# Shaping a minibinder for a Bacteroidota acetyltransferase

A phenylalanine sits on a surface helix of the target, a GNAT family acetyltransferase from Bacteroidota, in a site that mixes nonpolar side chains with lysines and acidic residues.

Target sequence: MQLETNRLQIVSFEAELFMPLYQLFCKNETVMQSAFKGRTLTKKEFLDILANDFILNDTDSIGFVCVLDKTTDDFVGFTGLIPCDFLGDKNDLEFGFVLHQEYWGKGFATEIGQFWIDFAKNELQRPRILAAASPKNHASINAIKKLGLTEVKEIASDDRGTRLVFLKEF

Starting minibinder, 81 residues: MTNEEFVQMLATDIYELTGNKADYDSLMSLFESGDAEGLEKFFDDMQEKLSAMEPSDDVEETLGLLKAVRKMVRQMQRRAQ

Predicted starting complex, target first:
């Protein structure tokens, strides 16, 4: 995948991105306290996600991808469309993003989210798109609401606690 | 890191687990020559070998890295056609 937003590049994994991803997942406590299990990952956990959940080719569109600054090529974080079953429909996709803290509060979350909304609607011909966030992750919730998604369900996770599920129908 | 360095990371981890320098040398030689069929056979054989070892964090990490490197190699070959 090699796509762009106004300020960002959205790209599939390349070997150059291994170390930035490793540092984000395994060493960045500030970022990871709000993602996955609320802690940094072990190397084993990271490699499992890289091997199974990241897009490592140019043909797939569902999975995790990397985000770069369009002008500097600096690593920003990762994002993606992921299958979910929050509402019992195995065809549902959620979007998510995990950005390095340097990129927080600058509208990148809404820019990425709008990209996935347009992609899911226009490229993948999906009837709707979902997102989920911890009630404590106010920044993500604000971005999701700005994108026109509305809260439809609260779910409990064994190791993540409560998450709010949001939906936008097309 | 470069694609070669990423492959070398796997080769090193395999060597540490198997104790067999030939596993390292074979992977690096196959990668450098671009031998697609040889690489696929190597990855199949090595996945089987590692899966038969006593489970450990090192074995599981190396299996994950093998899957990631394998996918990268396939994409490189597709691009080169």
């Amino acid at each position: 995948m090699q796509l762009e937003t106004n300020r960002l590049q959205i790209v599939s994994f390349e070997a150059e991105l291994f170390m930035p991803l490793y540092q984000l997942f395994c060493k960045n406590e500030t970022v990871m306290q709000s993602a996955f299990k609320g802690r940094t990952l072990t190397k084993k956990e990271f490699l499992d996600i890289l091997a199974n959940d990241f897009i490592l080719n140019d043909t797939d569109s569902i999975g995790f991808v990397c985000v770069l600054d369009k002008t500097t090529d600096d690593f920003v974080g990762f994002t993606g469309l992921i299958p979910c079953d929050f509402l019992g429909d195995k065809n549902d996709l959620e979007f998510g993003f995990v950005l390095h803290q340097e990129y927080w509060g600058k509208g990148f979350a809404t820019e990425i989210g709008q990209f996935w909304i347009d992609f899911a609607k226009n490229e993948l011909q999906r009837p709707r798109i979902l997102a989920a966030a911890s009630p404590k992750n106010h920044a993500s919730i604000n971005a999701i609401k700005k994108l026109g998604l509305t809260e439809v369900k609260e779910i409990a996770s064994d190791d993540r606690g409560t998450r709010l599920v949001f939906l936008k129908e097309f | 890191m470069t694609n070669e360095e990423f492959v070398q990371m796997l080769a090193t981890d395999i060597y540490e687990l198997t104790g067999n320098k030939a596993d390292y040398d074979s992977l690096m030689s196959l990668f450098e020559s671009g031998d697609a069929e040889g690489l696929e056979k190597f990855f199949d054989d090595m996945q089987e070998k590692l899966s038969a070892m006593e489970p450990s964090d090192d074995v599981e990490e190396t299996l994950g890295l093998l899957k990631a490197v394998r996918k990268m190699v396939r994409q490189m070959q597709r691009r080169a056609q």

The binder's N-terminus and helix 1 cover this residue, target Phe18, while helix 4 runs along the target helix bearing Lys44 and Leu47. All structures and binding outcomes here are computational predictions, and none comes from an assay. Each candidate is made from the best design so far, called the parent, and compared with it.

## 1. p.Leu17Val

Does p.Leu17Val matter, when this helix 1 leucine has no lasting contact with the target?

Predicted affinity is higher, and the candidate becomes the parent. Valine makes no lasting contact either, and binder Gln75 stops resting against target Asp58, so the contacts do not explain the gain.

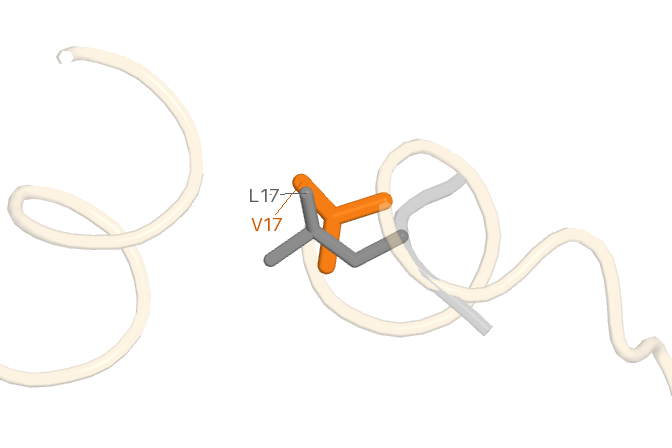
The p.Leu17Val mutation, old side chain gray and new orange; target residues, blue in other close-ups, are too distant to draw. Dashes in these pictures mark polar contacts in a single prediction; some don't hold up in repeat predictions, and the text doesn't count them.

## 2. p.Met9Trp

Binder Met9, in helix 1, lies against target Phe18. What happens when p.Met9Trp puts a double ring there?

Predicted affinity is far lower, and no reliable pose emerges. Aromatic rings can pair well, but this space probably suits a slender, flexible chain better.

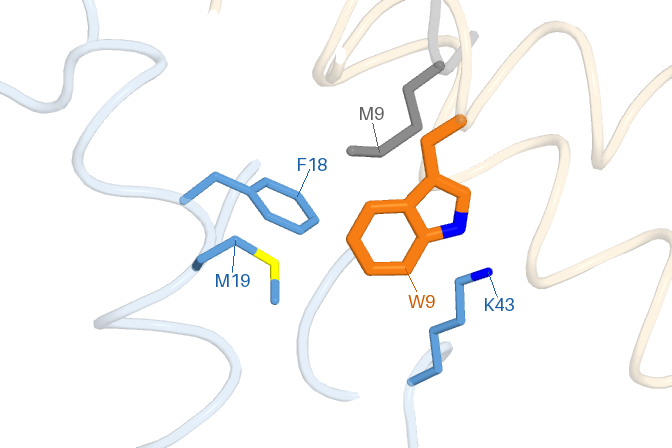
The p.Met9Trp mutation with target Phe18, Met19 and Lys43.

## 3. p.Phe6Val

How does p.Phe6Val fare, replacing a helix 1 ring that nestles among target Phe13, Ala15 and Phe18?

The candidate has much lower predicted affinity and cannot be placed with confidence. Valine is also nonpolar, but likely too short to span this patch.

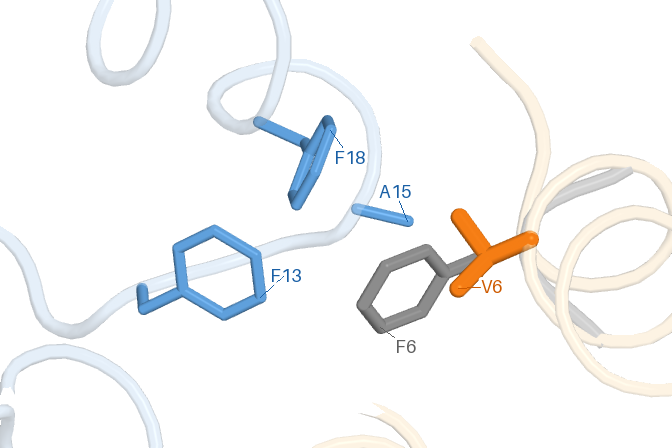
The p.Phe6Val variant laid onto the parent's pose, with target Phe13, Ala15 and Phe18.

## 4. p.Arg74Glu and p.Gln75Arg

In helix 4, Arg74 has no regular target partner, while Gln75 touches target Asn57 and hydrogen-bonds to Asp58. What do p.Arg74Glu and p.Gln75Arg do together?

They give higher predicted affinity, and both are carried forward. Arg75 forms a salt bridge with target Glu14, hydrogen-bonds to the Phe13 backbone and lies along Leu56, Asn57 and Asp58. Glu74 finds no partner. A long, positive side chain plausibly suits these acidic loops, although neither mutation is tested alone.

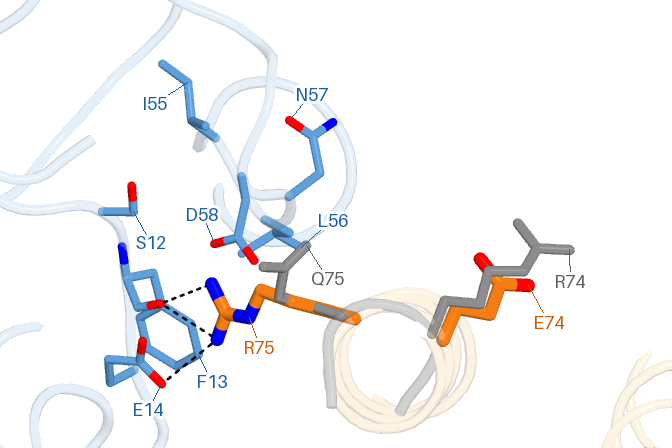
The p.Arg74Glu and p.Gln75Arg mutations with target Phe13, Glu14, Leu56, Asn57 and Asp58.

## 5. p.Gly64Leu

Binder Gly64, in helix 4, only grazes target Leu47 and Ala51. What follows when p.Gly64Leu adds a side chain?

Predicted affinity is far higher, making this the new parent. Leu64 settles against target Leu47 and Asp48. It probably buries surface that glycine leaves open, and may also steady the helix, since glycine makes a backbone flexible.

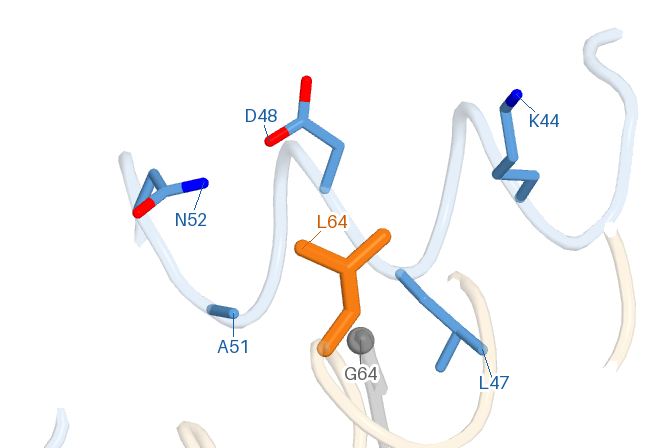
The p.Gly64Leu mutation with target Leu47, Asp48 and Ala51.

## 6. p.Met1Tyr and p.Met72Ile

Binder Met1 contacts target Ala15, Phe18 and Met19 and shares a backbone hydrogen bond with Glu16. Met72, in helix 4, just brushes target Ala15. How do p.Met1Tyr and p.Met72Ile compare?

Predicted affinity is about the same, so the parent stays. Tyr1 keeps methionine's partners except target Ala15, and Ile72 reaches target Phe13 and Leu56. Binder Leu64 gains target Lys44, while Arg75 loses target Leu56. The gains and losses may cancel.

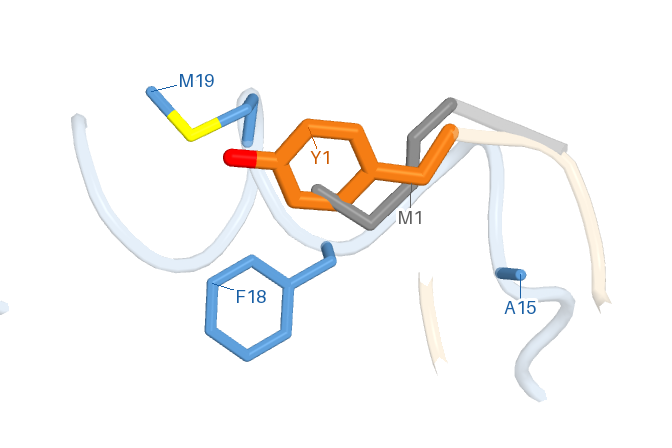
The p.Met1Tyr mutation with target Ala15, Phe18 and Met19.

## 7. p.Met1Lys and p.Leu65Gly

What about p.Met1Lys, at the methionine covering the target's Phe18 patch, combined with p.Leu65Gly, at a helix 4 leucine that skims target Leu47?

Much lower predicted affinity results, with no dependable pose. A charge may be unwelcome on the nonpolar patch, glycine may loosen the helix, or both.

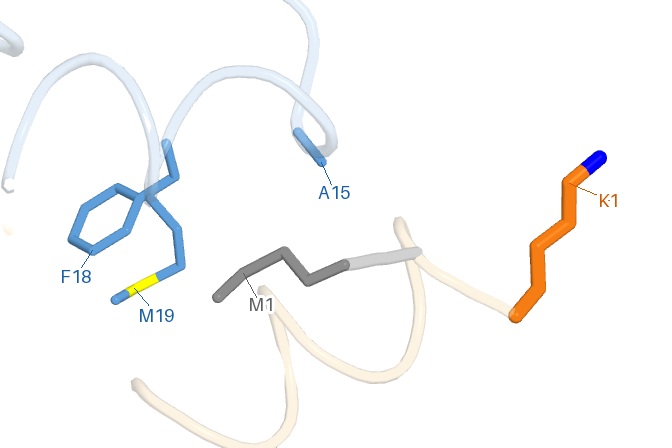
The variant carrying p.Met1Lys laid onto the parent's pose, with target Ala15, Phe18 and Met19.

## 8. p.Glu60Asp

Binder Glu60, in helix 4, leans on target Lys44 and forms a salt bridge with it. Does shortening it through p.Glu60Asp make a difference?

Predicted affinity hardly moves, and the parent is retained. Aspartate preserves both interactions, presumably because the flexible lysine can reach either acid.

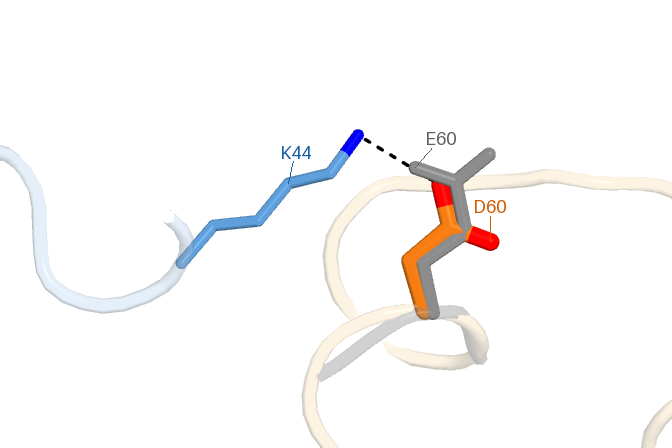
The p.Glu60Asp mutation with target Lys44.

## 9. p.Asp13Pro and p.Leu64Asn

Binder Asp13, in helix 1, scarcely meets target Lys43, whereas Leu64 rests on target Leu47 and Asp48. What comes of p.Asp13Pro with p.Leu64Asn?

This pair leaves predicted affinity far lower. Pro13 has no stable contact, and Asn64 touches target Leu47, Asp48 and Ala51, but binder Ala68 and Lys71 lose their hold on target Ala51. Proline may distort helix 1, and polar asparagine may be costly to bury; their effects cannot be separated.

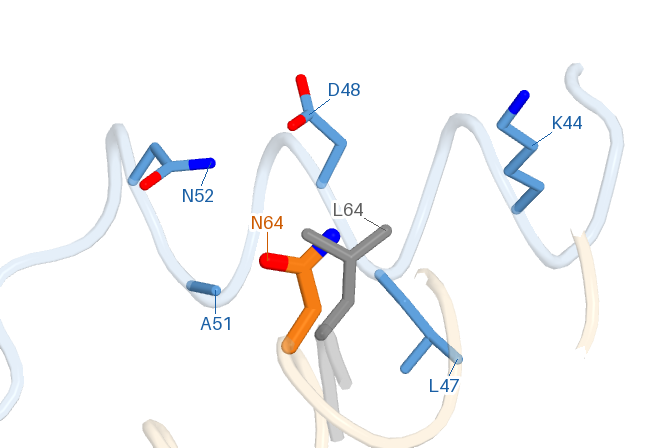
The p.Leu64Asn mutation with target Leu47, Asp48 and Ala51.

## 10. p.Leu64Gln and p.Met72Arg

With binder Leu64 against target Leu47 and Asp48, and binder Met72 at the fringe of target Ala15, how do p.Leu64Gln and p.Met72Arg fare?

Predicted affinity is much lower, and the pose is uncertain. A second setback involving a polar residue at binder position 64 suggests a nonpolar preference, though Arg72 could also be responsible.

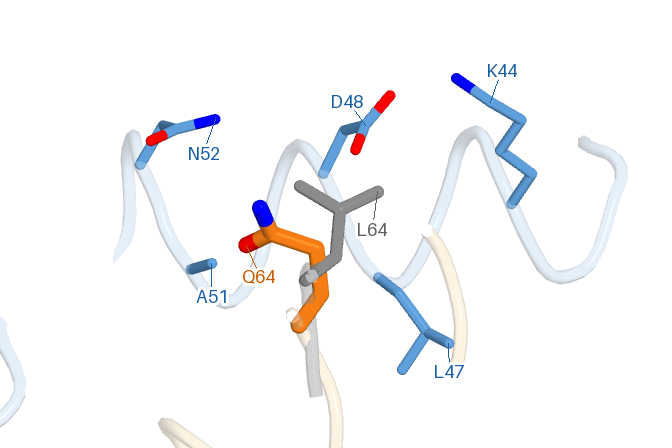
The p.Leu64Gln mutation with target Leu47, Asp48 and Ala51.

## 11. p.Met1Arg and p.Lys67Ile

Binder Met1 covers the target's Phe18 patch, and Lys67, in helix 4, touches target Ala51 and hydrogen-bonds to Asn52. Where do p.Met1Arg and p.Lys67Ile lead?

They lead to lower predicted affinity. Arg1 holds no steady contact, and neighboring Thr2 now meets target Ala15 and Glu16. Ile67 keeps target Ala51 but cannot make the hydrogen bond. Either loss could account for the decline.

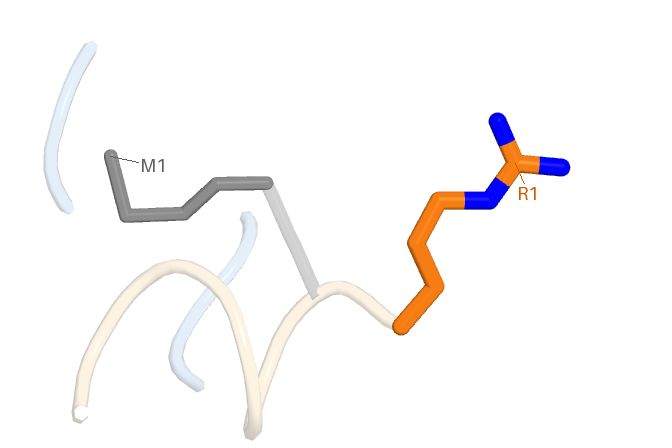
The p.Met1Arg mutation, with the parent laid onto the new pose and no target residue near enough to draw.

## 12. p.Met72Tyr and p.Arg75Met

Binder Met72 hardly reaches target Ala15, while Arg75 bonds to target Phe13 and Glu14 and lines the Leu56 to Asp58 loop. What is the effect of p.Met72Tyr plus p.Arg75Met?

Predicted affinity is essentially unchanged, and neither mutation is kept. Met75 retains only target Asn57 and Asp58. Tyr72 spreads over target Phe13, Glu14 and Ala15, hydrogen-bonding to Glu14 and the Ala15 backbone, which may compensate for the missing arginine.

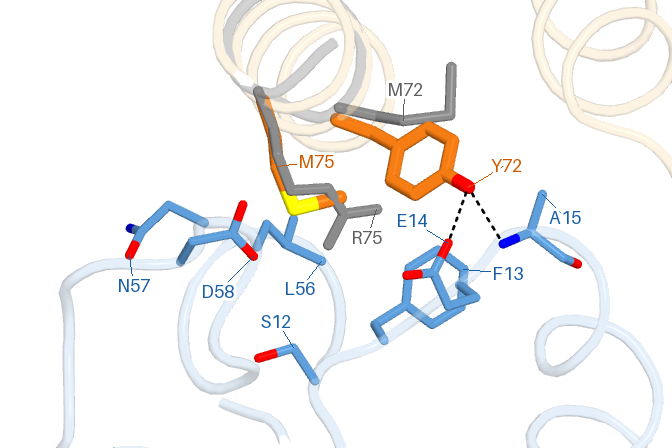
The p.Met72Tyr and p.Arg75Met mutations with target Phe13, Glu14, Ala15, Asn57 and Asp58.

## 13. p.Glu61Trp

Binder Glu61, in helix 4, sits against target Lys43, Lys44 and Leu47. How does this spot respond to p.Glu61Trp?

Predicted affinity ends up far lower. Trp61 touches target Lys43 and Leu47 but not Lys44, and binder Met1, Ala68 and Arg75 each lose a contact. Such scattered losses suggest that the bulky ring shifts the binder.

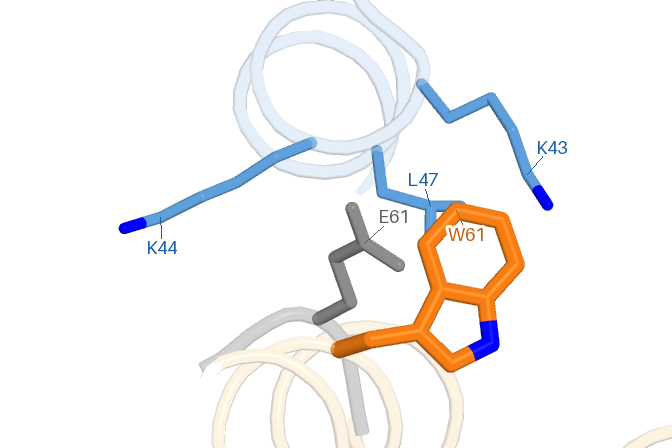
The p.Glu61Trp mutation with target Lys43, Lys44 and Leu47.

## 14. p.Glu61Gly

What if p.Glu61Gly instead removes the side chain lying against those three target residues?

Predicted affinity stays about level, and the parent remains. Gly61 only brushes target Lys44 and Leu47, while binder Asp13 gains a salt bridge to target Lys43 and binder Asp57 rests against target Lys44. The glutamate seems dispensable, perhaps because other acids engage the lysines.

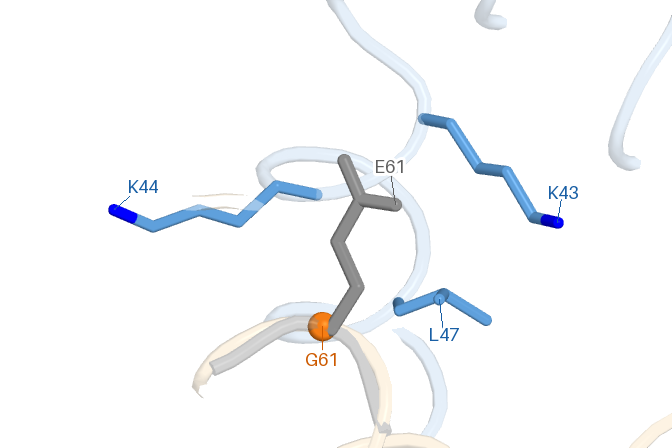
The p.Glu61Gly mutation with target Lys43, Lys44 and Leu47.

## 15. p.Glu61Lys

And what if p.Glu61Lys reverses the charge beside target Lys43, Lys44 and Leu47?

Predicted affinity is far lower. The binder adopts a different pose, with Lys61 touching target Leu47, Asp48 and Ala51 and forming a salt bridge to Asp48. Repulsion from the target's lysines likely displaces it, so a new salt bridge need not signal improvement.

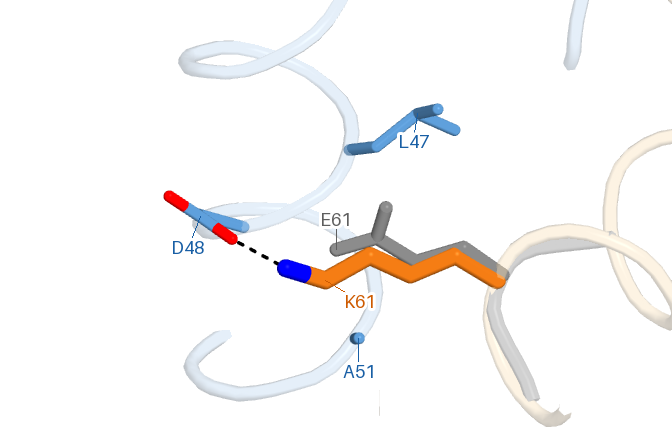
The p.Glu61Lys mutation, with the parent laid onto the new pose beside target Leu47, Asp48 and Ala51.

## 16. p.Glu60Ile

Binder Glu60 meets target Lys44 through both packing and charge. What does the nonpolar replacement p.Glu60Ile do?

It leaves predicted affinity much the same and is not adopted. Ile60 still touches target Lys44 without a salt bridge, suggesting that this charge pair adds little.

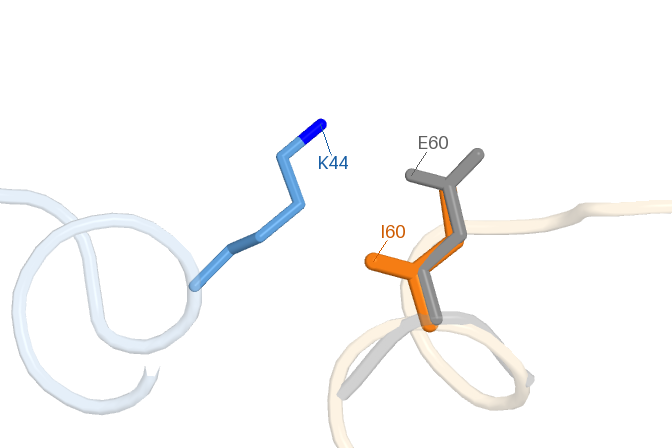
The p.Glu60Ile mutation with target Lys44.

## 17. p.Glu16Lys

Does p.Glu16Lys matter, when the binder's Glu16, in helix 1, has no persistent target contact?

Predicted affinity is similar, and the parent stands. Lys16 also finds no partner, so its charge is probably too remote to count.

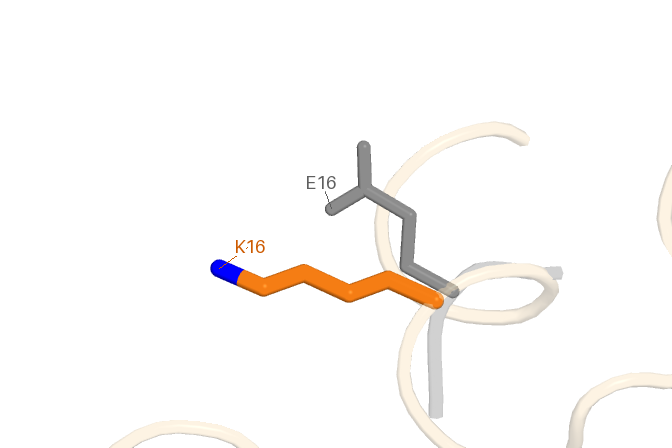
The p.Glu16Lys mutation, with no target residue near enough to draw.

## What the target asks of a binder

The best design is candidate 5, carrying p.Leu17Val, p.Gly64Leu, p.Arg74Glu and p.Gln75Arg. Its interface is confidently modelled, and its predicted affinity is far higher than the starting design's.

Final sequence: MTNEEFVQMLATDIYEVTGNKADYDSLMSLFESGDAEGLEKFFDDMQEKLSAMEPSDDVEETLLLLKAVRKMVERMQRRAQ

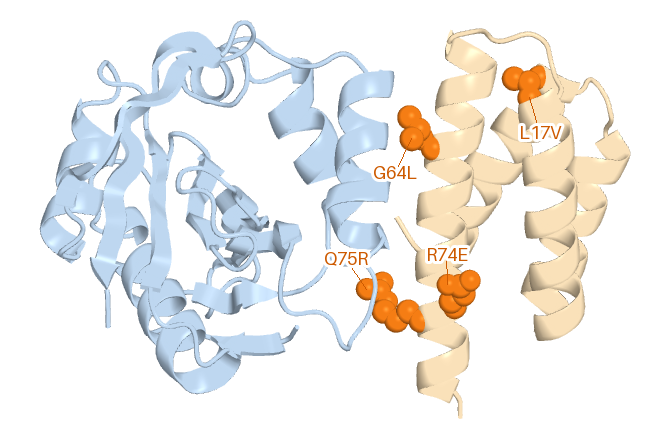
The final complex, target pale blue and binder pale orange, with side chains that differ from the start as orange spheres.

The predictions favor two well-fitted nonpolar contacts. Binder Met1, Phe6 and Met9 cover the target's Phe18 patch, apparently best served by an uncharged residue at 1, a ring at 6 and a slim chain at 9. Binder Leu64 covers target Leu47, with Lys67, Ala68 and Lys71 continuing the binder's contact around target Ala51.

At the target's acidic Glu14 and Asp58, the favored design offers Arg75 and Arg79, though Tyr72 with Met75 does comparably. Near the target's lysines, binder position 60 accepts either acid or isoleucine, and 61 accepts glutamate or glycine.

The predictions disfavor valine at binder position 6, tryptophan at 9 or 61, and lysine at 61. On the weaker evidence of paired mutations, they also discourage positive charge at 1, polar side chains at 64, and proline at 13 or glycine at 65 within the helices.